Client: The target is a peptidyl-prolyl cis-trans isomerase, with this sequence: MTNPTATLETSLGTITLELFTDVMPITAGNFIKLAKSGFYDGLHFHRVIKNFMVQFGCPHSKDPSSPRAGTGNSPDGCIQDEHPEDGKLSNEPGTLSMANTGAPNSGSCQFFINTVHNSYLDWFTPGQSKHPVFGRVTEGMDVLKAIETTPTGQGDRPKTPVKMIKVTIHE

The starting minibinder is: QSQEERDELMKQLNELMNEVLALASDPEAIALVERNAFKLFDPHVSADELKEMIEEMQEILEKIKQ

In silico complex, binder last:
């Protein structure tokens, strides 16, 4: 039995992911459901911070210049925080992790891809910053680097929009 | 001020926060790391704020190492 994979076709190139449905069925499953519905197609990376992470998944980012990009949830609402004993995966470079507002059970459709080791975001370390990892990049780290290093303006917004053209799930 | 300066400050802060968290069991140090982690997601954090955060992390790291 193998975990599903995904292809992220972006305006800067293609990234391939493994999705950890074996240990993160709620979080990875939510991503898969949204991706299969076309929810992510045509959205933009709305927040890019070099030496930290790149963030994606806000429905308002369909307009890459929207001041509301980063504030949106999916129509399905939020999912519960998924902190399983066998899913203690650190926020290592190339991992996908769930974005939230800092409130319990506030994750919805937004996620980020770590570009450095962000151990202080791990849900199983002391503190309130709790971002569960649910996938990893298996191909296209050079594309991830290109996204991370794109010039940004106010609010960490890419100056040239980085579009998610299509997300395809492979089971 | 510049994007390059901000990028370097982010790198320094990330390294310090990882190091402090790896070495500390002290509640004060853990609380500081958590506050800074939350602040990193704030798109309005200034370069001056980043410098202050770095100074605080350096101070607590020096205490831990002594």
């Amino acid at each position: 039995m193998t975990n599903p994979t995904a292809t992220l076709e972006t305006s800067l190139g293609t990234i391939t992911l493994e999705l950890f449905t074996d240990v993160m069925p709620i979080t990875a499953g939510n991503f898969i459901k949204l991706a299969k519905s076309g929810f992510y197609d045509g959205l933009h990376f709305h927040r890019v911070i070099k030496n930290f992470m790149v963030q994606f998944g806000c429905p308002h980012s369909k307009d890459p210049s929207s001041p509301r990009a980063g504030t949106g949830n999916s129509p399905d609402g939020c999912i519960q925080d998924e902190h399983p004993e066998d899913g203690k995966l650190s926020n290592e470079p190339g991992t996908l992790s769930m974005a939230n507002t800092g409130a319990p059970n506030s994750g919805s459709c937004q996620f980020f891809i770590n570009t450095v080791h962000n151990s202080y975001l791990d849900w199983f370390t002391p503190g309130q910053s709790k971002h569960p990892v649910f996938g990893r990049v298996t191909e296209g780290m050079d594309v991830l680097k290109a996204i991370e290093t794109t010039p940004t303006g106010q609010g960490d917004r890419p100056k040239t929009p980085v579009k998610m053209i299509k997300v395809t799930i492979h089971e | 001020q510049s994007q390059e300066e901000r990028d370097e400050l982010m790198k320094q802060l990330n390294e310090l926060m990882n190091e402090v968290l790896a070495l500390a069991s002290d509640p004060e140090a853990i609380a500081l790391v958590e506050r800074n982690a939350f602040k990193l997601f704030d798109p309005h954090v200034s370069a001056d704020e980043l410098k202050e955060m770095i100074e605080e992390m350096q101070e607590i790291l020096e205490k831990i190492k002594q």

Consultant: All structures and binding outcomes here are computed predictions, with no experiment behind them.

Client: The first candidate has leucine in place of the binder's Phe41, which touches the target's Phe52, Phe112, Leu121 and His131 and hydrogen-bonds through its backbone to Arg47. How would this change engagement with the target?

Consultant: It is predicted to weaken engagement greatly. Leucine keeps the Arg47 bond and the Phe52 contact but loses Phe112, Leu121 and His131, probably because it cannot reach far enough into this largely hydrophobic pocket. The starting design remains the template, meaning the best design so far, on which each edit is made.

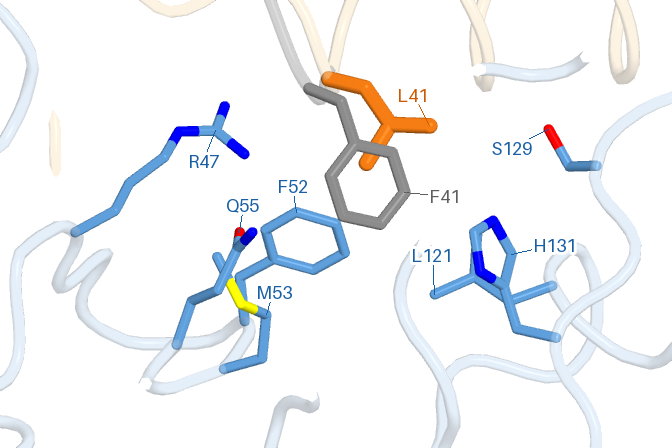
Leucine in place of Phe41, with the old side chain gray, the new one orange and target residues, including Arg47, Phe52 and His131, blue. Dashes in these pictures mark polar contacts in a single prediction; a bond that most other predictions lack is treated as absent in the text.

Client: The binder's Met10, in the first helix, rests against the target's Ile49 and Phe52. How would leucine in its place change the interaction?

Consultant: It would weaken the predicted interaction sharply, so methionine stays. Leucine only grazes the target's Ile49 and Lys50 and leaves Phe52, while contacts shift around the target's Gln128. Both side chains are hydrophobic, so the difficulty is probably leucine's particular shape.

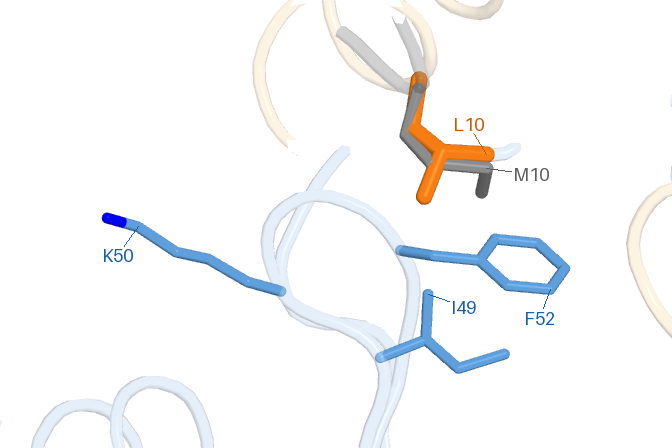
Leucine in place of Met10, beside the target's Ile49, Lys50 and Phe52.

Client: What does proline in place of Val33, which contacts the target's Tyr120, do to the binder's affinity?

Consultant: It lowers the predicted affinity, and the edit is dropped. Proline makes only faint contact with Tyr120. It also lacks the amide hydrogen that helical hydrogen bonding needs, so it may distort the second helix, where it sits.

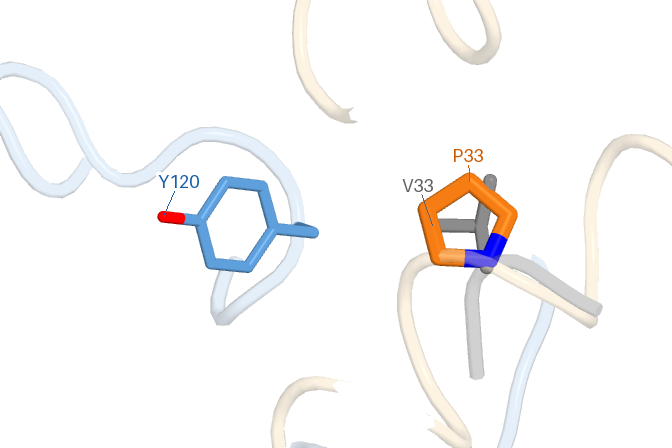
Proline in place of Val33, near the target's Tyr120.

Client: Asp42, at the end of the binder's second helix, just brushes the target's Arg47. Is histidine in its place predicted to strengthen or weaken binding?

Consultant: It is predicted to strengthen it, and this candidate becomes the template. His42 settles against the target's Thr101. Nearby, the binder's His44 gains a hydrogen bond to the target's Asp156, Phe41 trades the target's Leu121 for Ala99, and Pro43 leaves the target's Gly155. The gain may come from the ring's own contact, the adjustment around it, or both.

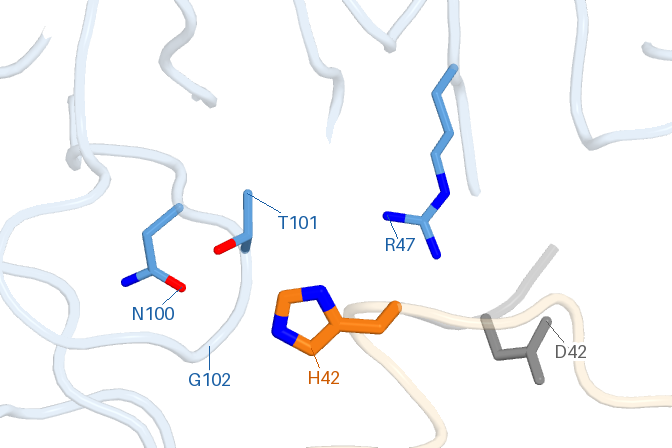
Histidine in place of Asp42, with the target's Arg47 and Thr101.

Client: The binder's Glu34 lies against the target's Gly127 and Gln128 and hydrogen-bonds to the backbone of Gln128 and Ser129. How would you characterise the impact of aspartate in its place on the bound state?

Consultant: The modelled bound state is stabilised, so Asp34 joins His42 in the template. It keeps the Gly127 contact and the Gln128 backbone bond, and the binder's Phe38 now meets Gln128. A shorter acid may hold this loop with less flexibility to give up, though its own contacts do not explain the gain.

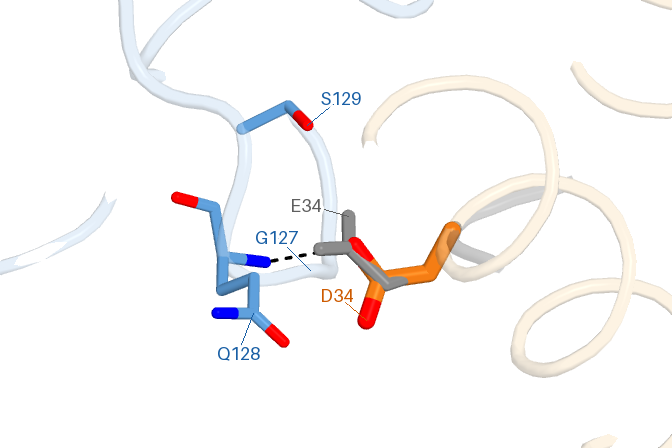
Aspartate in place of Glu34, beside the target's Gly127, Gln128 and Ser129.

Client: Where does a candidate with tyrosine in place of Phe38, now touching the target's Gln128, stand relative to the template?

Consultant: Level with it in predicted binding, so phenylalanine stays. Tyrosine leaves Gln128 and skims the target's Thr101 and Gly102. Meanwhile Asp34 bonds to the target's Ser129 backbone and Phe41 meets the target's Phe52, which may offset the loss.

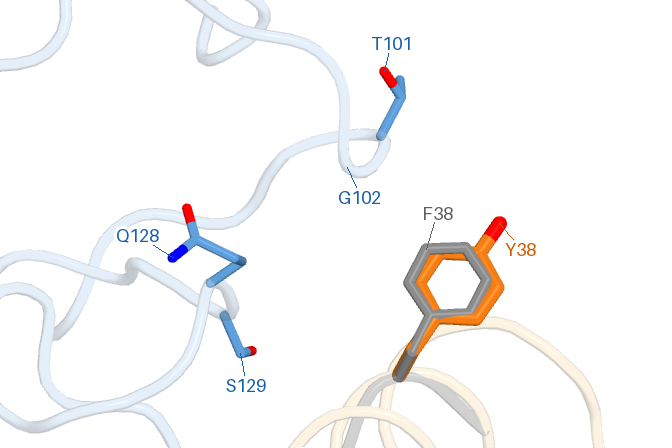
Tyrosine in place of Phe38, with the target's Thr101, Gly102 and Gln128.

Client: The binder's Asn18 hydrogen-bonds to the target's His117 backbone and to both backbone and side chain of Ser119, and it touches Tyr120. How would tyrosine in its place change engagement?

Consultant: Predicted engagement becomes far weaker, and the template stands. Tyrosine merely leans on Ser119, with those hydrogen bonds gone, and the binder's Asn14 loses its own bond to His117. A small amide seems to suit this loop's polar groups in a way the bulky ring cannot.

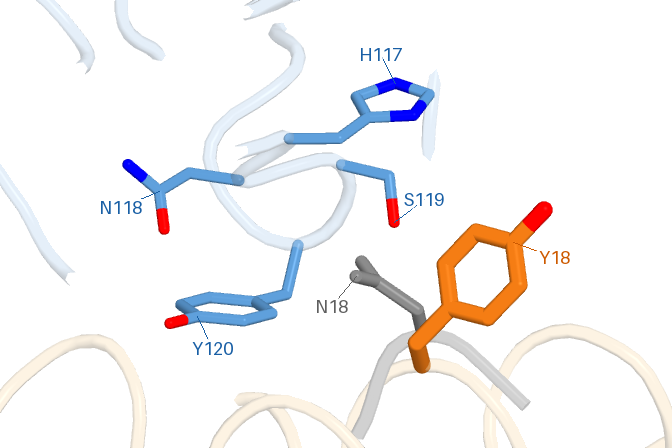
Tyrosine in place of Asn18, facing the target's His117, Ser119 and Tyr120.

Client: Next door, the binder's Met17 lies against the target's Tyr120. How would tyrosine in place of Met17 change the interaction?

Consultant: It is expected to weaken it severely, so methionine is kept. The binder cannot be placed reliably on the target, which leaves no new contacts to interpret. A rigid ring might crowd Tyr120 where a flexible chain fits, but that is conjecture.

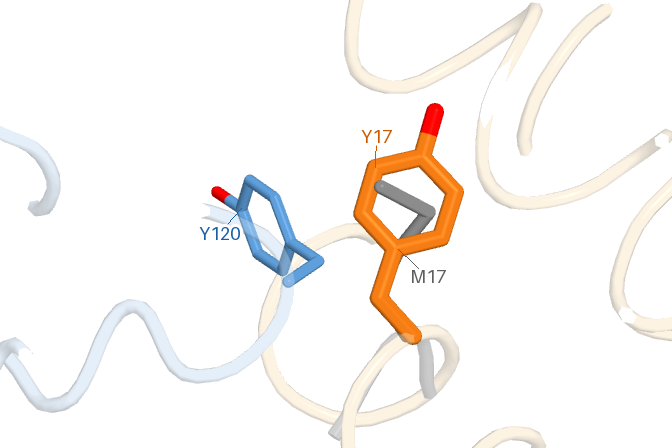
Tyrosine in place of Met17, with the target's Tyr120.

Client: In the template, Phe41 touches the target's Ala99, Phe112 and His131, with its backbone bonded to Arg47. What does serine in its place do to affinity?

Consultant: It lowers the computed affinity and is not kept. Serine makes only glancing contact with the target's Arg47, Leu121, Ser129 and His131, probably leaving the pocket underfilled. The binder's His42 picks up hydrogen bonds to the target's Arg47 and Thr101, which might be why serine costs less than leucine.

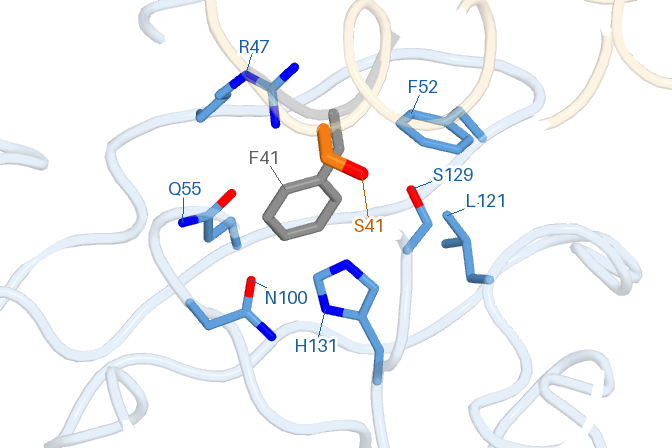
Serine in place of Phe41, among the target's Arg47, Leu121, Ser129 and His131.

Client: The binder's Lys11 touches the target's Asn51. Is histidine in its place predicted to strengthen or weaken binding?

Consultant: Neither; predicted binding stays about the same, and lysine remains. Histidine touches Asn51 too, which suggests that this contact does not depend on lysine's length or full positive charge.

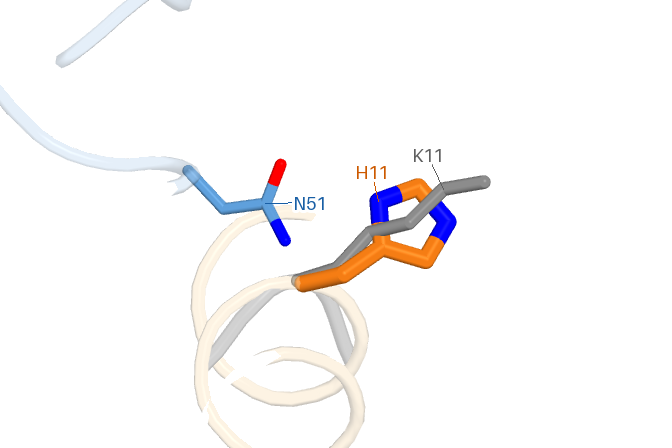
Histidine in place of Lys11, next to the target's Asn51.

Client: How is the bound state affected by aspartate in place of Phe41, whose ring sits among the target's Ala99, Phe112 and His131?

Consultant: It is predicted to be destabilised, so the ring stays. Aspartate hydrogen-bonds to the target's Ser129 and His131 but gives up Ala99, Phe112 and the backbone bond to Arg47. The new bonds probably cannot repay the lost packing and the cost of burying a short, charged side chain.

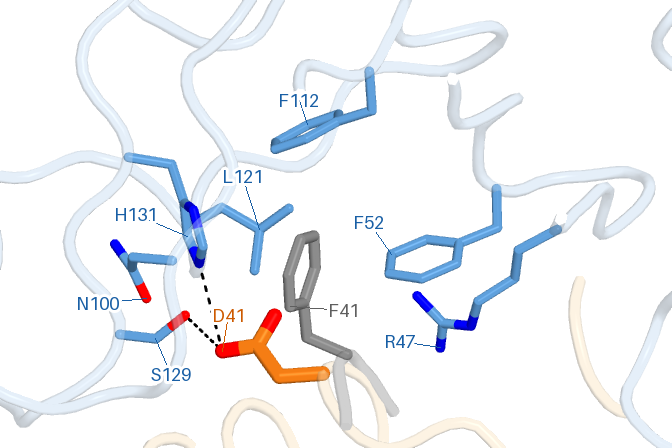
Aspartate in place of Phe41, with the target's Phe112, Ser129 and His131.

Client: The binder's His42 rests on the target's Thr101. Where does a candidate with aspartate back in its place stand?

Consultant: Behind the template in predicted binding, so His42 is retained. Aspartate bonds through its backbone to the target's Arg47, but the Thr101 contact goes, as do Phe41's contact with the target's Ala99 and His44's bond to the target's Asp156. This supports the idea that histidine helps position its neighbours.

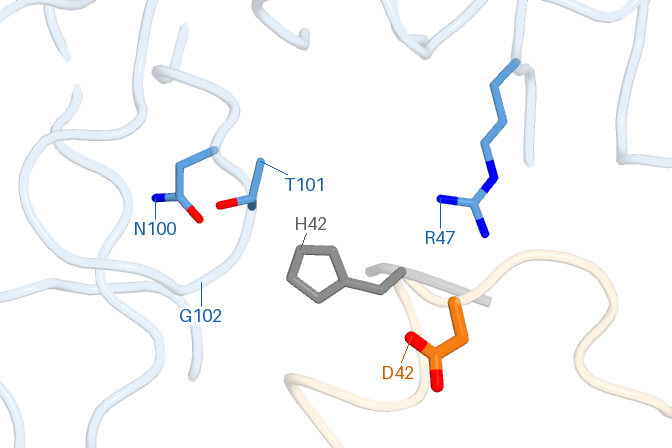
Aspartate in place of His42, near the target's Arg47 and Thr101.

Client: Leu13, in the binder's first helix, has no lasting contact with the target. How would lysine in its place change engagement?

Consultant: It weakens modelled engagement greatly and is discarded. Lysine gains a hydrogen bond to the target's Tyr120, but Asn14 loses its bond to the target's Asn118, and Asn18 its bond to the target's Ser119 backbone. Leucine may support the binder's fold from behind the interface, so a charge here could unsettle those asparagines.

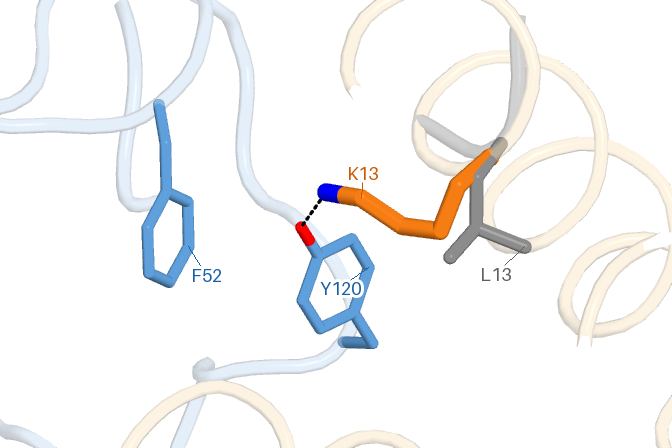
Lysine in place of Leu13, with the target's Phe52 and Tyr120.

Client: The binder's Leu21 touches the target's Ser119, Tyr120 and Thr125. How would alanine in its place change the interaction?

Consultant: It would weaken it, by prediction, so leucine stays. Alanine keeps only Tyr120, and the binder's Asn14 loses hold of the target's Val116 and His117. A methyl group is probably too small to cover this patch and steady the first helix.

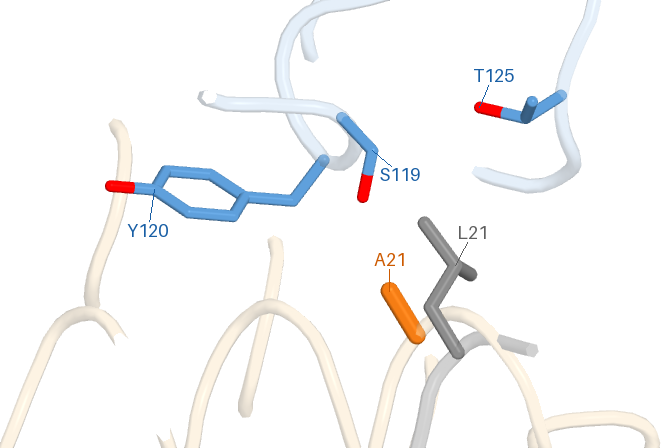
Alanine in place of Leu21, beside the target's Ser119, Tyr120 and Thr125.

Client: What does valine in place of Met10, the binder's contact with the target's Ile49 and Phe52, do to affinity?

Consultant: Nothing meaningful; predicted affinity holds steady and the template is unchanged. Valine sits against the target's Ile49 and Asn51, while the binder's Phe41 picks up Phe52. Unlike leucine, it keeps a firm contact with Ile49, so fit seems to matter more here than length.

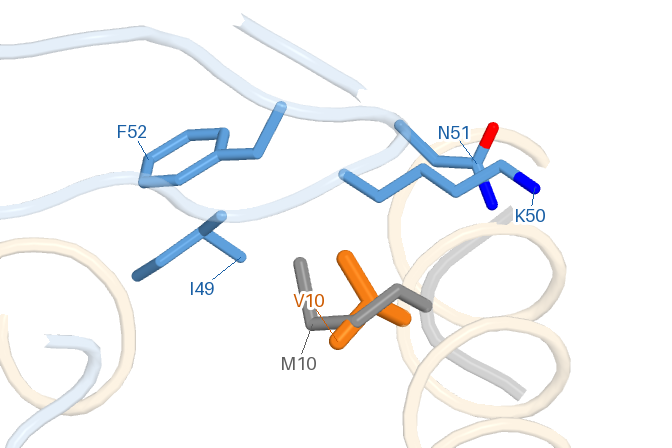
Valine in place of Met10, with the target's Ile49, Asn51 and Phe52.

Client: His44, in the loop after the binder's second helix, hydrogen-bonds to the target's Asp156. Is serine in its place predicted to strengthen or weaken binding?

Consultant: Neither, as computed binding is much the same, and histidine stays. Serine also bonds to Asp156, so a small hydroxyl can apparently do the ring's job.

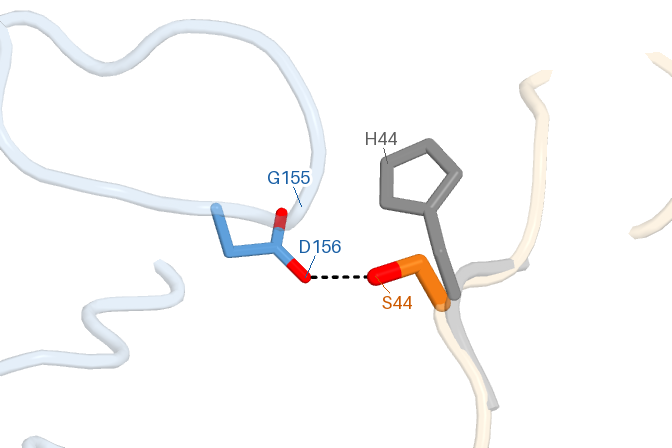
Serine in place of His44, near the target's Gly155 and Asp156.

Client: In that same loop, Pro43 only grazes the target's Arg47. How would you characterise the impact of arginine in its place on the bound state?

Consultant: The predicted bound state is stabilised, and Arg43 enters the template. Its backbone hydrogen-bonds to Arg47. Charge attraction is an unlikely cause, since both residues are positive. More plausibly, removing proline frees the loop to make that bond, and other residues might do so too.

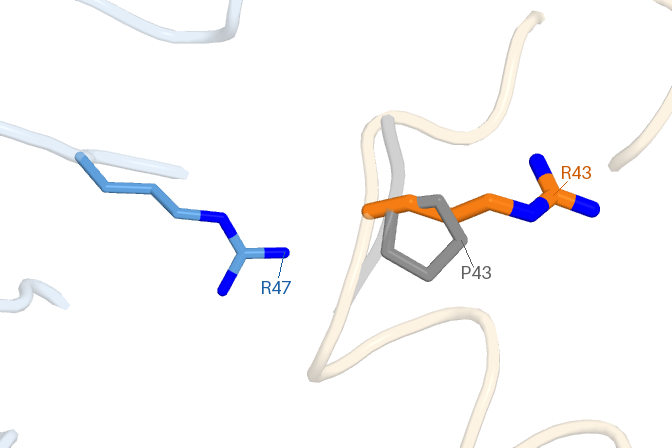
Arginine in place of Pro43, beside the target's Arg47.

Client: The binder's Leu21 now touches the target's Ser119 and Tyr120. Where does phenylalanine in its place stand against the template?

Consultant: About level in predicted binding, so leucine is kept. The ring holds both contacts and reaches the target's Thr125, while Asp34 gains a hydrogen bond to the target's Gln128. Taken with alanine, this suggests that the site wants hydrophobic bulk and leucine already supplies enough.

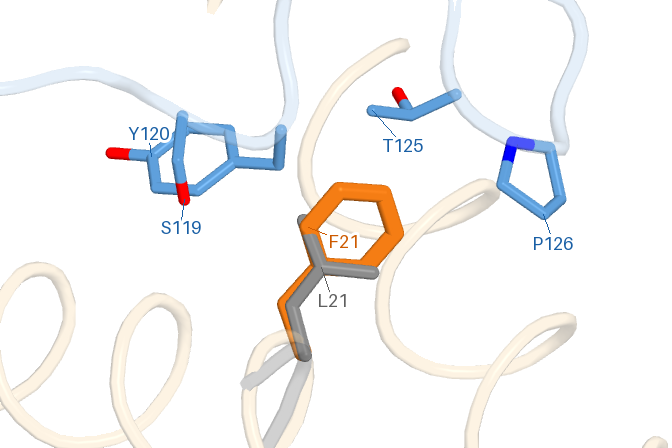
Phenylalanine in place of Leu21, with the target's Ser119, Tyr120 and Thr125.

Client: The binder's Phe41 still touches the target's Ala99, Phe112 and His131 and bonds to Arg47. How would lysine in its place change engagement?

Consultant: It leaves predicted engagement essentially unchanged, and phenylalanine remains. Lysine keeps the backbone bond, lies along the target's Phe52, Phe112, Leu121 and His131, and hydrogen-bonds to Gln55. Its long carbon chain probably stands in for the ring, and the new bond may offset having its charge near Arg47. Reach appears to count for more than aromaticity.

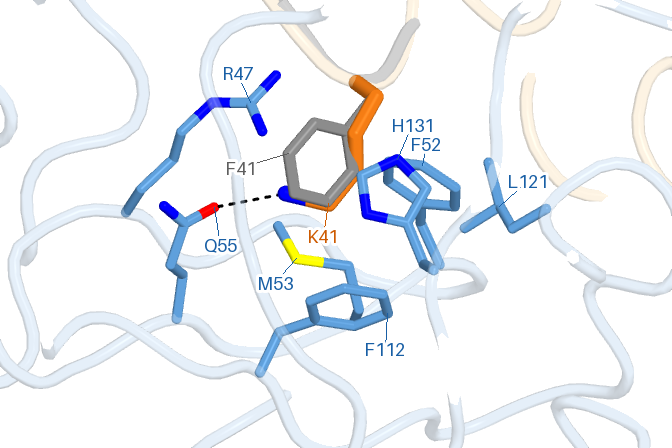
Lysine in place of Phe41, among the target's Arg47, Gln55, Phe112 and His131.

Client: Which design is best overall?

Consultant: The one with aspartate in place of Glu34, histidine in place of Asp42 and arginine in place of Pro43. It is predicted to bind far better than the start, with a confidently modelled interface. Its sequence is: QSQEERDELMKQLNELMNEVLALASDPEAIALVDRNAFKLFHRHVSADELKEMIEEMQEILEKIKQ

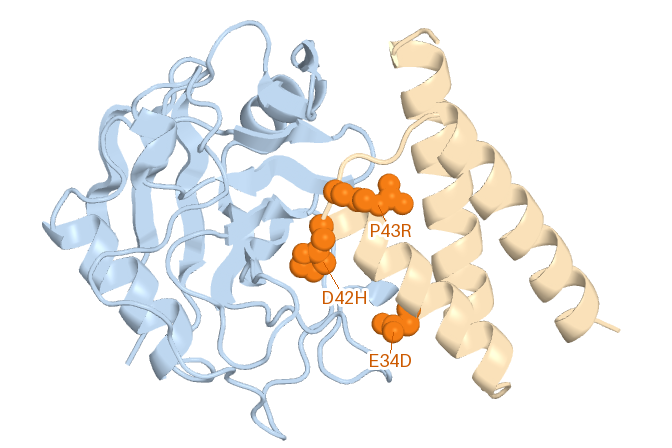
The whole final complex, with the target pale blue, the binder pale orange and side chains that differ from the start as orange spheres.

Client: What does this target want from a binder?

Consultant: On the first helix, the predictions favor small amides at positions 14 and 18, hydrogen-bonded to the target's stretch from His117 to Tyr120. Around the target's Tyr120 they favor methionine at 17 and leucine or phenylalanine at 21, and against its Ile49, methionine or valine at 10. The binder's Arg6 also forms a salt bridge with the target's Asp156, though no candidate edits Arg6 or Asn14.

On the second helix and the loop beyond, they favor aspartate at 34 against the target's Gln128 backbone, and a side chain at 41 long enough to reach its Phe112, either phenylalanine or lysine. They also favor histidine at 42 against the target's Thr101, and backbone bonds from 40, 41 and 43 to its Arg47. Positions 11, 38 and 44 each tolerate the alternative tried.

The predictions argue against leucine, serine or aspartate at 41, leucine at 10, tyrosine at 17 or 18, alanine at 21, aspartate at 42, and proline at 33 or 43. They also disfavor lysine at 13, where a new hydrogen bond to the target comes at the expense of those its neighbours already make.